Q: The target is phytanoyl-CoA dioxygenase (PhyH) from Actinomycetes.

Target sequence: MTTTLPTRPETTGADLRAQFLDRGYLLLRGVLDADGVARARELIADRLTGRGEEEMLTSEFLQIRELAEIPLRDEVVSTVRRLVDGPPALYPNCTARKNVYVPLHVDDTFVGPGREYAWEPDFVHVQGGLYLQDNDPVTGGAIDVVRGSHLMSFDGYGRVPADFDTPNWTVGASSLRETLDIRAGDVVLWHGRLMHASTPVQVKVDRQKYGVFFSYGRQDLRDNSRFLTNLAANRVRTMNGISGVIPRLAEIARLRFPNDFPDWFRCRAASAGIHVPTL

Starting binder: MLSFFEYIQKRYLLYLFLKYAKAQIREVERKGKKKGGAEKAKKEAIRKIIKYAVDNYEELREDIEEFIEDFPKDLRKDLLEELEEQYRKR

In silico complex, binder last:
Amino acid sequence: MTTTLPTRPETTGADLRAQFLDRGYLLLRGVLDADGVARARELIADRLTGRGEEEMLTSEFLQIRELAEIPLRDEVVSTVRRLVDGPPALYPNCTARKNVYVPLHVDDTFVGPGREYAWEPDFVHVQGGLYLQDNDPVTGGAIDVVRGSHLMSFDGYGRVPADFDTPNWTVGASSLRETLDIRAGDVVLWHGRLMHASTPVQVKVDRQKYGVFFSYGRQDLRDNSRFLTNLAANRVRTMNGISGVIPRLAEIARLRFPNDFPDWFRCRAASAGIHVPTL
Amino acid sequence: MLSFFEYIQKRYLLYLFLKYAKAQIREVERKGKKKGGAEKAKKEAIRKIIKYAVDNYEELREDIEEFIEDFPKDLRKDLLEELEEQYRKR
Repeated sequence: MTTTLPTRPETTGADLRAQFLDRGYLLLRGVLDADGVARARELIADRLTGRGEEEMLTSEFLQIRELAEIPLRDEVVSTVRRLVDGPPALYPNCTARKNVYVPLHVDDTFVGPGREYAWEPDFVHVQGGLYLQDNDPVTGGAIDVVRGSHLMSFDGYGRVPADFDTPNWTVGASSLRETLDIRAGDVVLWHGRLMHASTPVQVKVDRQKYGVFFSYGRQDLRDNSRFLTNLAANRVRTMNGISGVIPRLAEIARLRFPNDFPDWFRCRAASAGIHVPTL
Repeated sequence: MLSFFEYIQKRYLLYLFLKYAKAQIREVERKGKKKGGAEKAKKEAIRKIIKYAVDNYEELREDIEEFIEDFPKDLRKDLLEELEEQYRKR
């Protein structure tokens, strides 16, 4: 039986960062309580149900204060500050999702060509996910990770361990796969190089899956600014490239990373010492 | 042959395309109901989407089939029939 390692609140900031770099993730228990979970689920359902859409545009997300505050909660901010070991920057790509099951991927690969700088030892990019249901290895709900995959060198991603190279990754074919023991209201912070996937649904249940997702970098590092620019440009290029088949994407490609933020959001971020970059 | 990393990235891009495609099919169907010809509009959207998927992700047939299984039940038959047709032509 694999045991999920909880965050230890008495651990120093240096110890938290060491844990994060060793494990590739940290788990923050109960960032939202049951009432907060129920409220967040209601807000996501109200916006997304019946539309055929599974994810909010960030501009839509930012208009829902009770959701947009989540990345700025004290528990999240205080932890992220320790993980980036410097002034944090909240990237303008936060969102909420309904029933999204993402296959295995590495977030930091999606900045396009010339991405080796994201594999340098002092580069830091932290992904966050608030899950609004319990995770279950049979019915899903949150995230699986590949233990140690964030430690692979840039060149090493072409040379995976033999037991990981099985074609049926989603069924736990690799001894490195770990289904995180996540409960509703928990936040997972994971390293941008950590290989991960939505926990697969092997048995469908009558339950909706909701989550809030955000990412942080470090304000004062040139490579973090370069990373955000490349991430945004690559996503817009991808959306425009398929807009001949999916015309709606041409309409929303420029809206993927907004530059116009609500005043309350800017004030809240500033009071927490969080930079929100514009492109 | 794709390296493991190239496979993971390409599979994710396929997933992303099909995720957006689902919403597009529903939008086309909805507009067709207002104008008439919703079934014809839906089938044409499916044809374009599957053709793009096969043209750009030819080696990933099993992954396309897997992602189609997550589509709404009323769309799966038409998607799989078009997928079969597109591969037969090659």

A: The structures and effects discussed here are all model predictions, untested by experiment.

Q: Could you help me understand how Y15F affects the binder's recognition of the target?

A: Predicted recognition improves. The binder's Y15 rests against the target's Y101, V102 and P103, and phenylalanine keeps those contacts, while binder K22 now touches target E54. The largely nonpolar patch may have little use for the hydroxyl, though the contacts don't clearly explain the gain. This mutant becomes the reference.

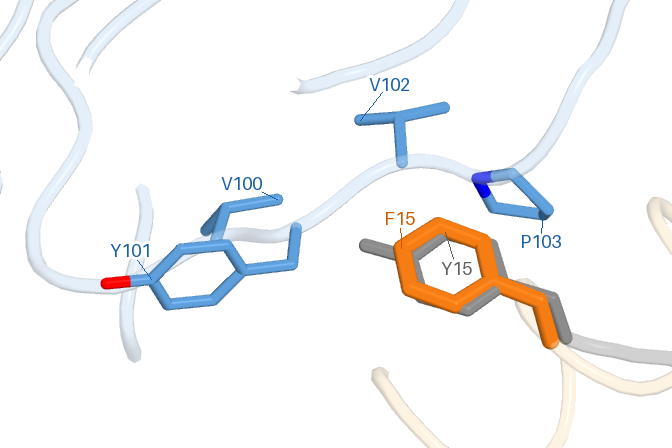
Y15F beside target V100, Y101, V102 and P103, with the old side chain gray, the new one orange and target residues blue. Dashes in these pictures mark polar contacts in a single prediction; the text counts only contacts that most of the models share.

Q: True or false: Q24V weakens binding.

A: True, predicted binding is weaker. Glutamine lies against the target's I246 and P247 and hydrogen-bonds to the backbone of R248. Valine touches I246 and L249 but cannot make that bond. The binder also shifts, gaining contacts elsewhere while its F17 and Y20 come away from target I246, so the cost may extend beyond the lost bond. The reference stays.

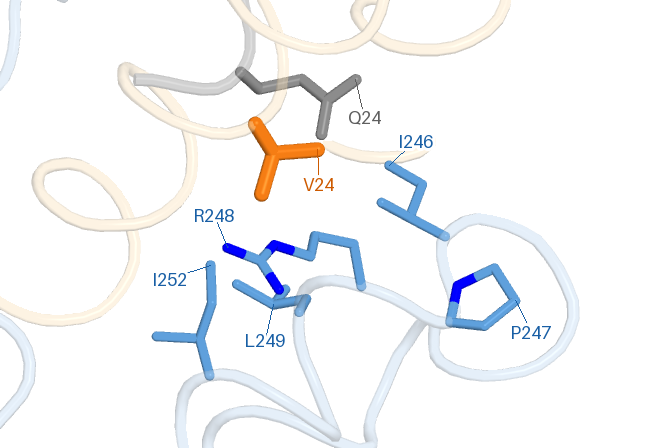
Q24V with target I246, P247, R248 and L249.

Q: Rate F5W: helps, hurts, or neutral?

A: Neutral, by the predictions. Phenylalanine contacts the target's Y157, and the larger tryptophan also reaches V106 and T109. There seems to be room for the extra bulk but no reward, and the swap is not kept.

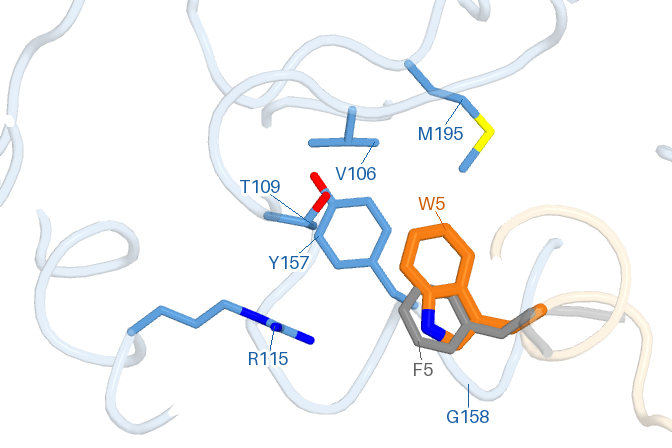
F5W with target V106, T109 and Y157.

Q: Any binding benefit from Y20K?

A: None, it's a predicted liability. The tyrosine sits among the target's hydrophobic M239, I246 and L249. Lysine holds on to only L249 and brings a positive charge near target R235. Lost packing and charge repulsion probably both contribute, so Y20 stays.

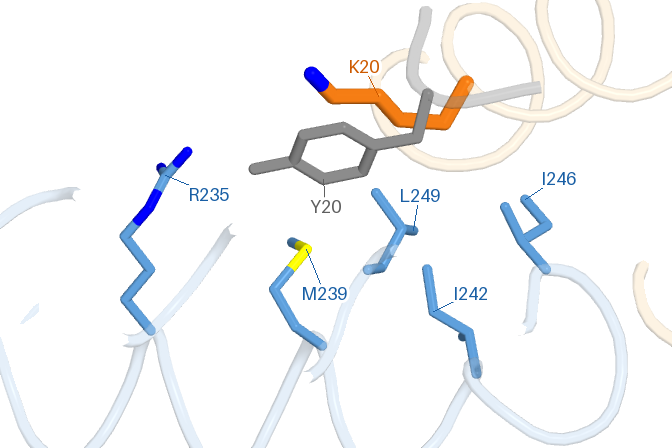
Y20K with target R235, M239, I246 and L249.

Q: Is binding preserved in the mutant combining F15W, L16F and Q24H?

A: Preserved and improved, in the model. W15 keeps the contacts with target Y101, V102 and P103, extends to V100, and hydrogen-bonds to the Y101 backbone, which phenylalanine cannot do. L16 only grazed target T238, whereas F16 settles against M239 and I242. H24 retains target I246 but gives up P247 and the bond to R248.

Fuller packing by the larger rings plausibly explains the gain, but the swaps arrive together and none can take the credit alone. All three enter the new reference.

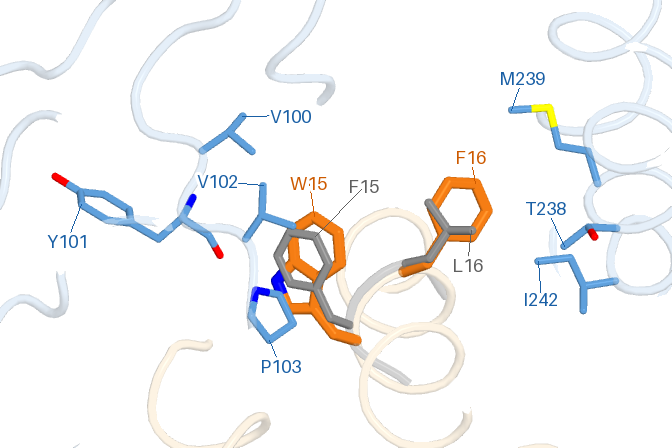
F15W and L16F with target V100, Y101, V102, P103, M239 and I242.

Q: If we introduced L13F, should we expect the binder to improve?

A: No, expect no meaningful change. Leucine just brushes the target's T238, while phenylalanine lies against both T238 and F110. Added contact doesn't always bring a predicted gain, and the reference keeps L13.

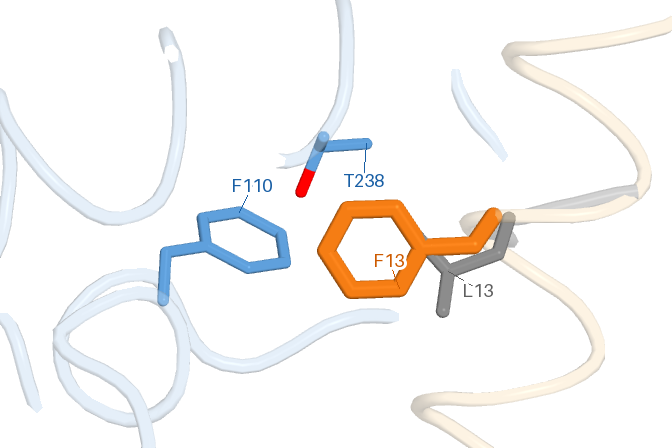
L13F with target F110 and T238.

Q: What does Y7A do to recognition of the target?

A: Predicted recognition looks essentially the same. Tyrosine touches the target's T166, and alanine touches neighbouring P167 instead. Since a whole ring can go without clear cost, this position probably contributes little. The reference is unchanged.

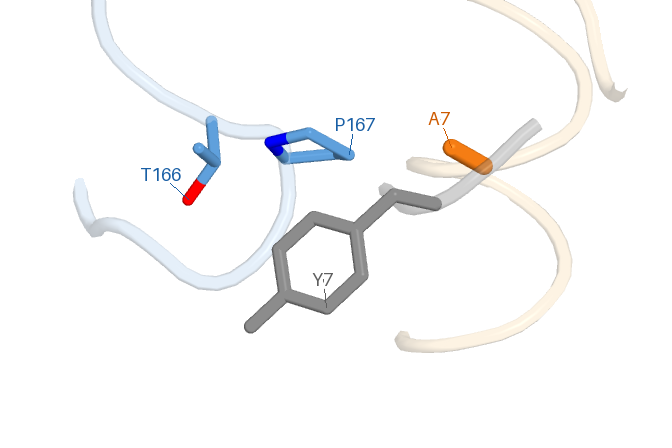
Y7A with target T166 and P167.

Q: True or false: Y12G makes this a weaker binder.

A: True, it is predicted to be far weaker. Y12 nestles among the target's V102, P103, H105 and F110, whereas glycine makes only marginal contact with F110. Binder I8 also loses target M195. Removing the ring probably leaves a hollow in the interface, and flexible glycine may also destabilise the binder's first helix. Y12 stays.

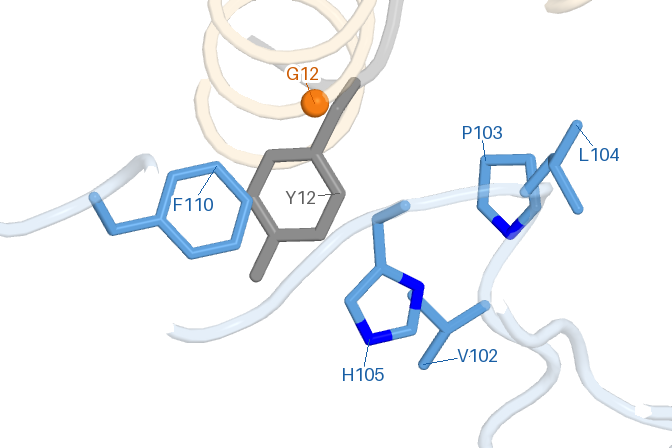
Y12G with target V102, P103, H105 and F110.

Q: Rate F5W, Y12D and I49K together: helpful, harmful, or neutral?

A: Very harmful, in the prediction. The model no longer places the binder with confidence, so the new contacts can't be read. In the reference, F5 meets target T109 and Y157, Y12 fills its pocket, and I49, on the second helix, skims target V245.

F5W alone was neutral on an earlier reference. Y12D is the likeliest cause, since it puts a small, charged side chain where a ring was packed, but I49K could contribute. None is kept.

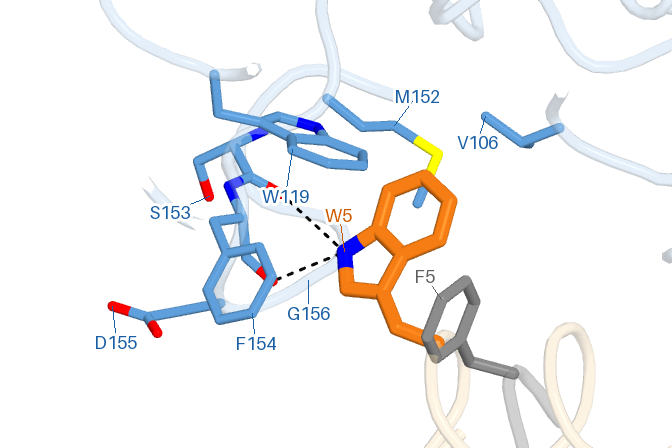
F5W, from the triple mutant, with target V106, W119 and F154.

Q: Does binding gain anything from F4I, F5R and W15Y combined?

A: No, the combination is a predicted liability. The binder's F4 spreads across target L104, V160, F164, D165 and M195, and isoleucine retains only V160. R5 trades packing on target T109 and Y157 for a hydrogen bond to the F154 backbone. Y15 still bonds to the target's Y101 backbone but no longer reaches V100. Thinner hydrophobic packing is a reasonable explanation, though the swaps can't be separated. The reference stands.

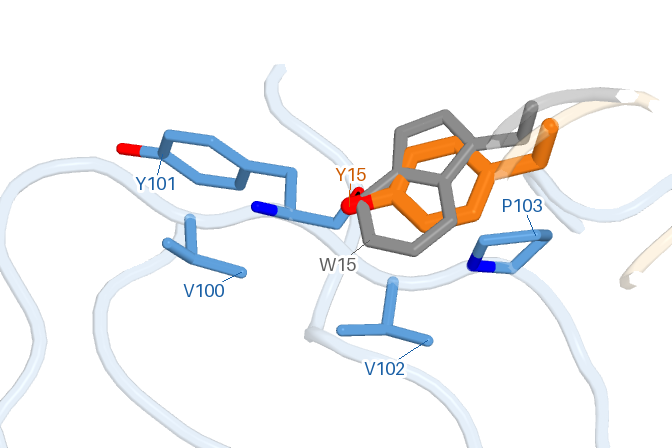
W15Y, from the triple mutant, with target V100, Y101, V102 and P103.

Q: Is binding preserved with F5H, R11Y and I49L?

A: No, predicted binding is greatly reduced. H5 keeps target T109 but leaves Y157 for W119 and F154, bonding to the F154 backbone. Position 11 moves from target T166 to P103, and L49 sits more closely against target V245 and I246.

The binder shifts as well, with its F4 losing target F164, I8 losing M195 and W15 losing V100. The new contacts apparently don't compensate, but which swap is responsible is unclear. All three are dropped.

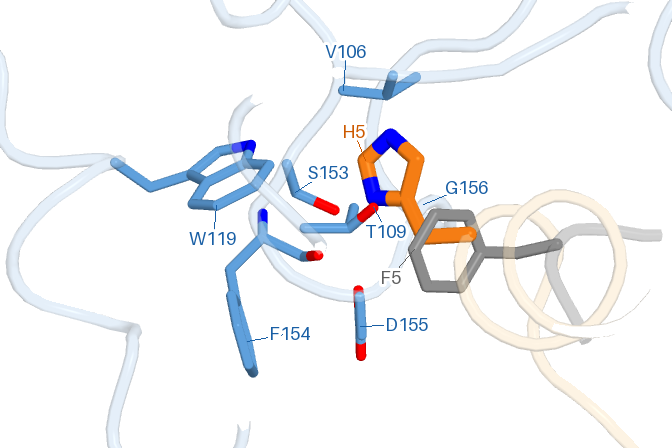
F5H, from the triple mutant, with target T109, W119 and F154.

Q: Should we expect an improvement from F4Y?

A: No, expect little change. Tyrosine keeps the target's V160 and F164 and picks up T166, while losing L104, D165 and M195. Binder Q9 also gains a hydrogen bond to target R115. Either ring seems acceptable here, and F4 remains.

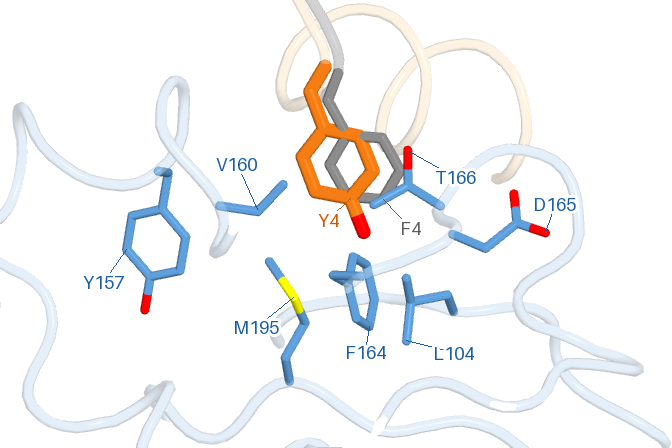
F4Y with target L104, V160, F164, T166 and M195.

Q: Could you explain how W15M affects recognition?

A: Recognition suffers badly in the model. Methionine still touches the target's V102 and P103, but loses V100, Y101 and the backbone hydrogen bond. Being hydrophobic appears insufficient here. Phenylalanine served well without that bond, so a broad, flat ring is probably much of what this surface needs. W15 stays.

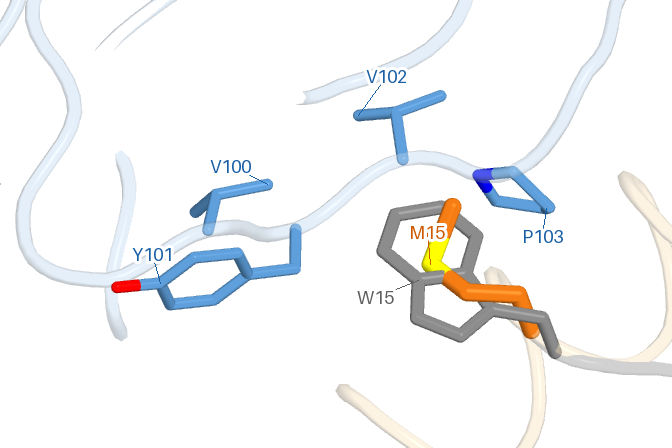
W15M with target V100, Y101, V102 and P103.

Q: True or false: Y12W weakens binding.

A: False, predicted binding barely shifts. Tryptophan meets the same target residues as tyrosine: V102, P103, H105 and F110. Set beside the glycine mutant, this suggests that the pocket needs filling and either ring will do. The reference keeps Y12.

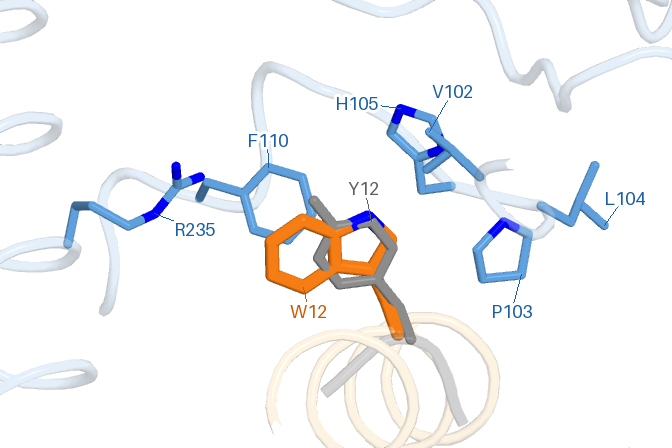
Y12W with target V102, P103, H105 and F110.

Q: Which design comes out best overall?

A: The one carrying Y15W, L16F and Q24H relative to the start. Its predicted binding is far better than the starting binder's, and its interface is modelled with confidence.

Final binder: MLSFFEYIQKRYLLWFFLKYAKAHIREVERKGKKKGGAEKAKKEAIRKIIKYAVDNYEELREDIEEFIEDFPKDLRKDLLEELEEQYRKR

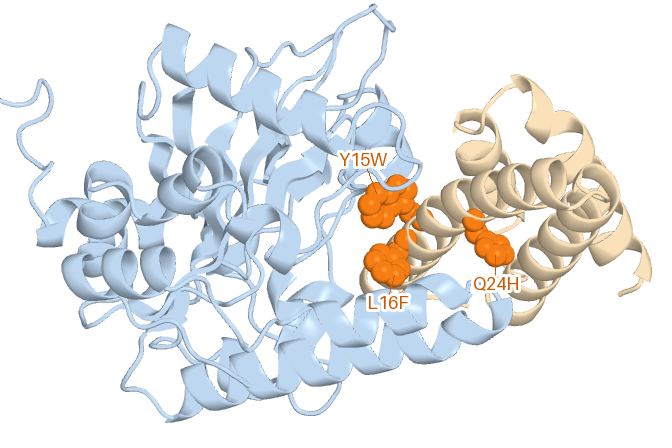
The whole final complex, with the target pale blue, the binder pale orange and side chains that differ from the start as orange spheres.

Q: What does this target want from a binder?

A: The predictions favor aromatic side chains along the binder's first helix. The clearest cases are tyrosine or tryptophan at 12, among target V102, P103, H105 and F110, and a broad ring at 15, where the best design lays tryptophan along target V100 to P103.

Binder Y20 suits the hydrophobic patch around target I246 and L249. Nearby, binder F16, F17 and Y52 gather on target I242, though their separate contributions are unknown. At the helix's start, position 4 accepts phenylalanine or tyrosine against target V160 and F164, and position 5 accepts phenylalanine or tryptophan by target Y157. The ring at 7 looks dispensable, and one at 13 adds nothing clear.

The predictions argue against glycine at 12, methionine at 15, lysine at 20 near target R235, and valine at 24. Less certainly, since these appear only in combinations, they disfavor isoleucine at 4, arginine or histidine at 5, and aspartate at 12.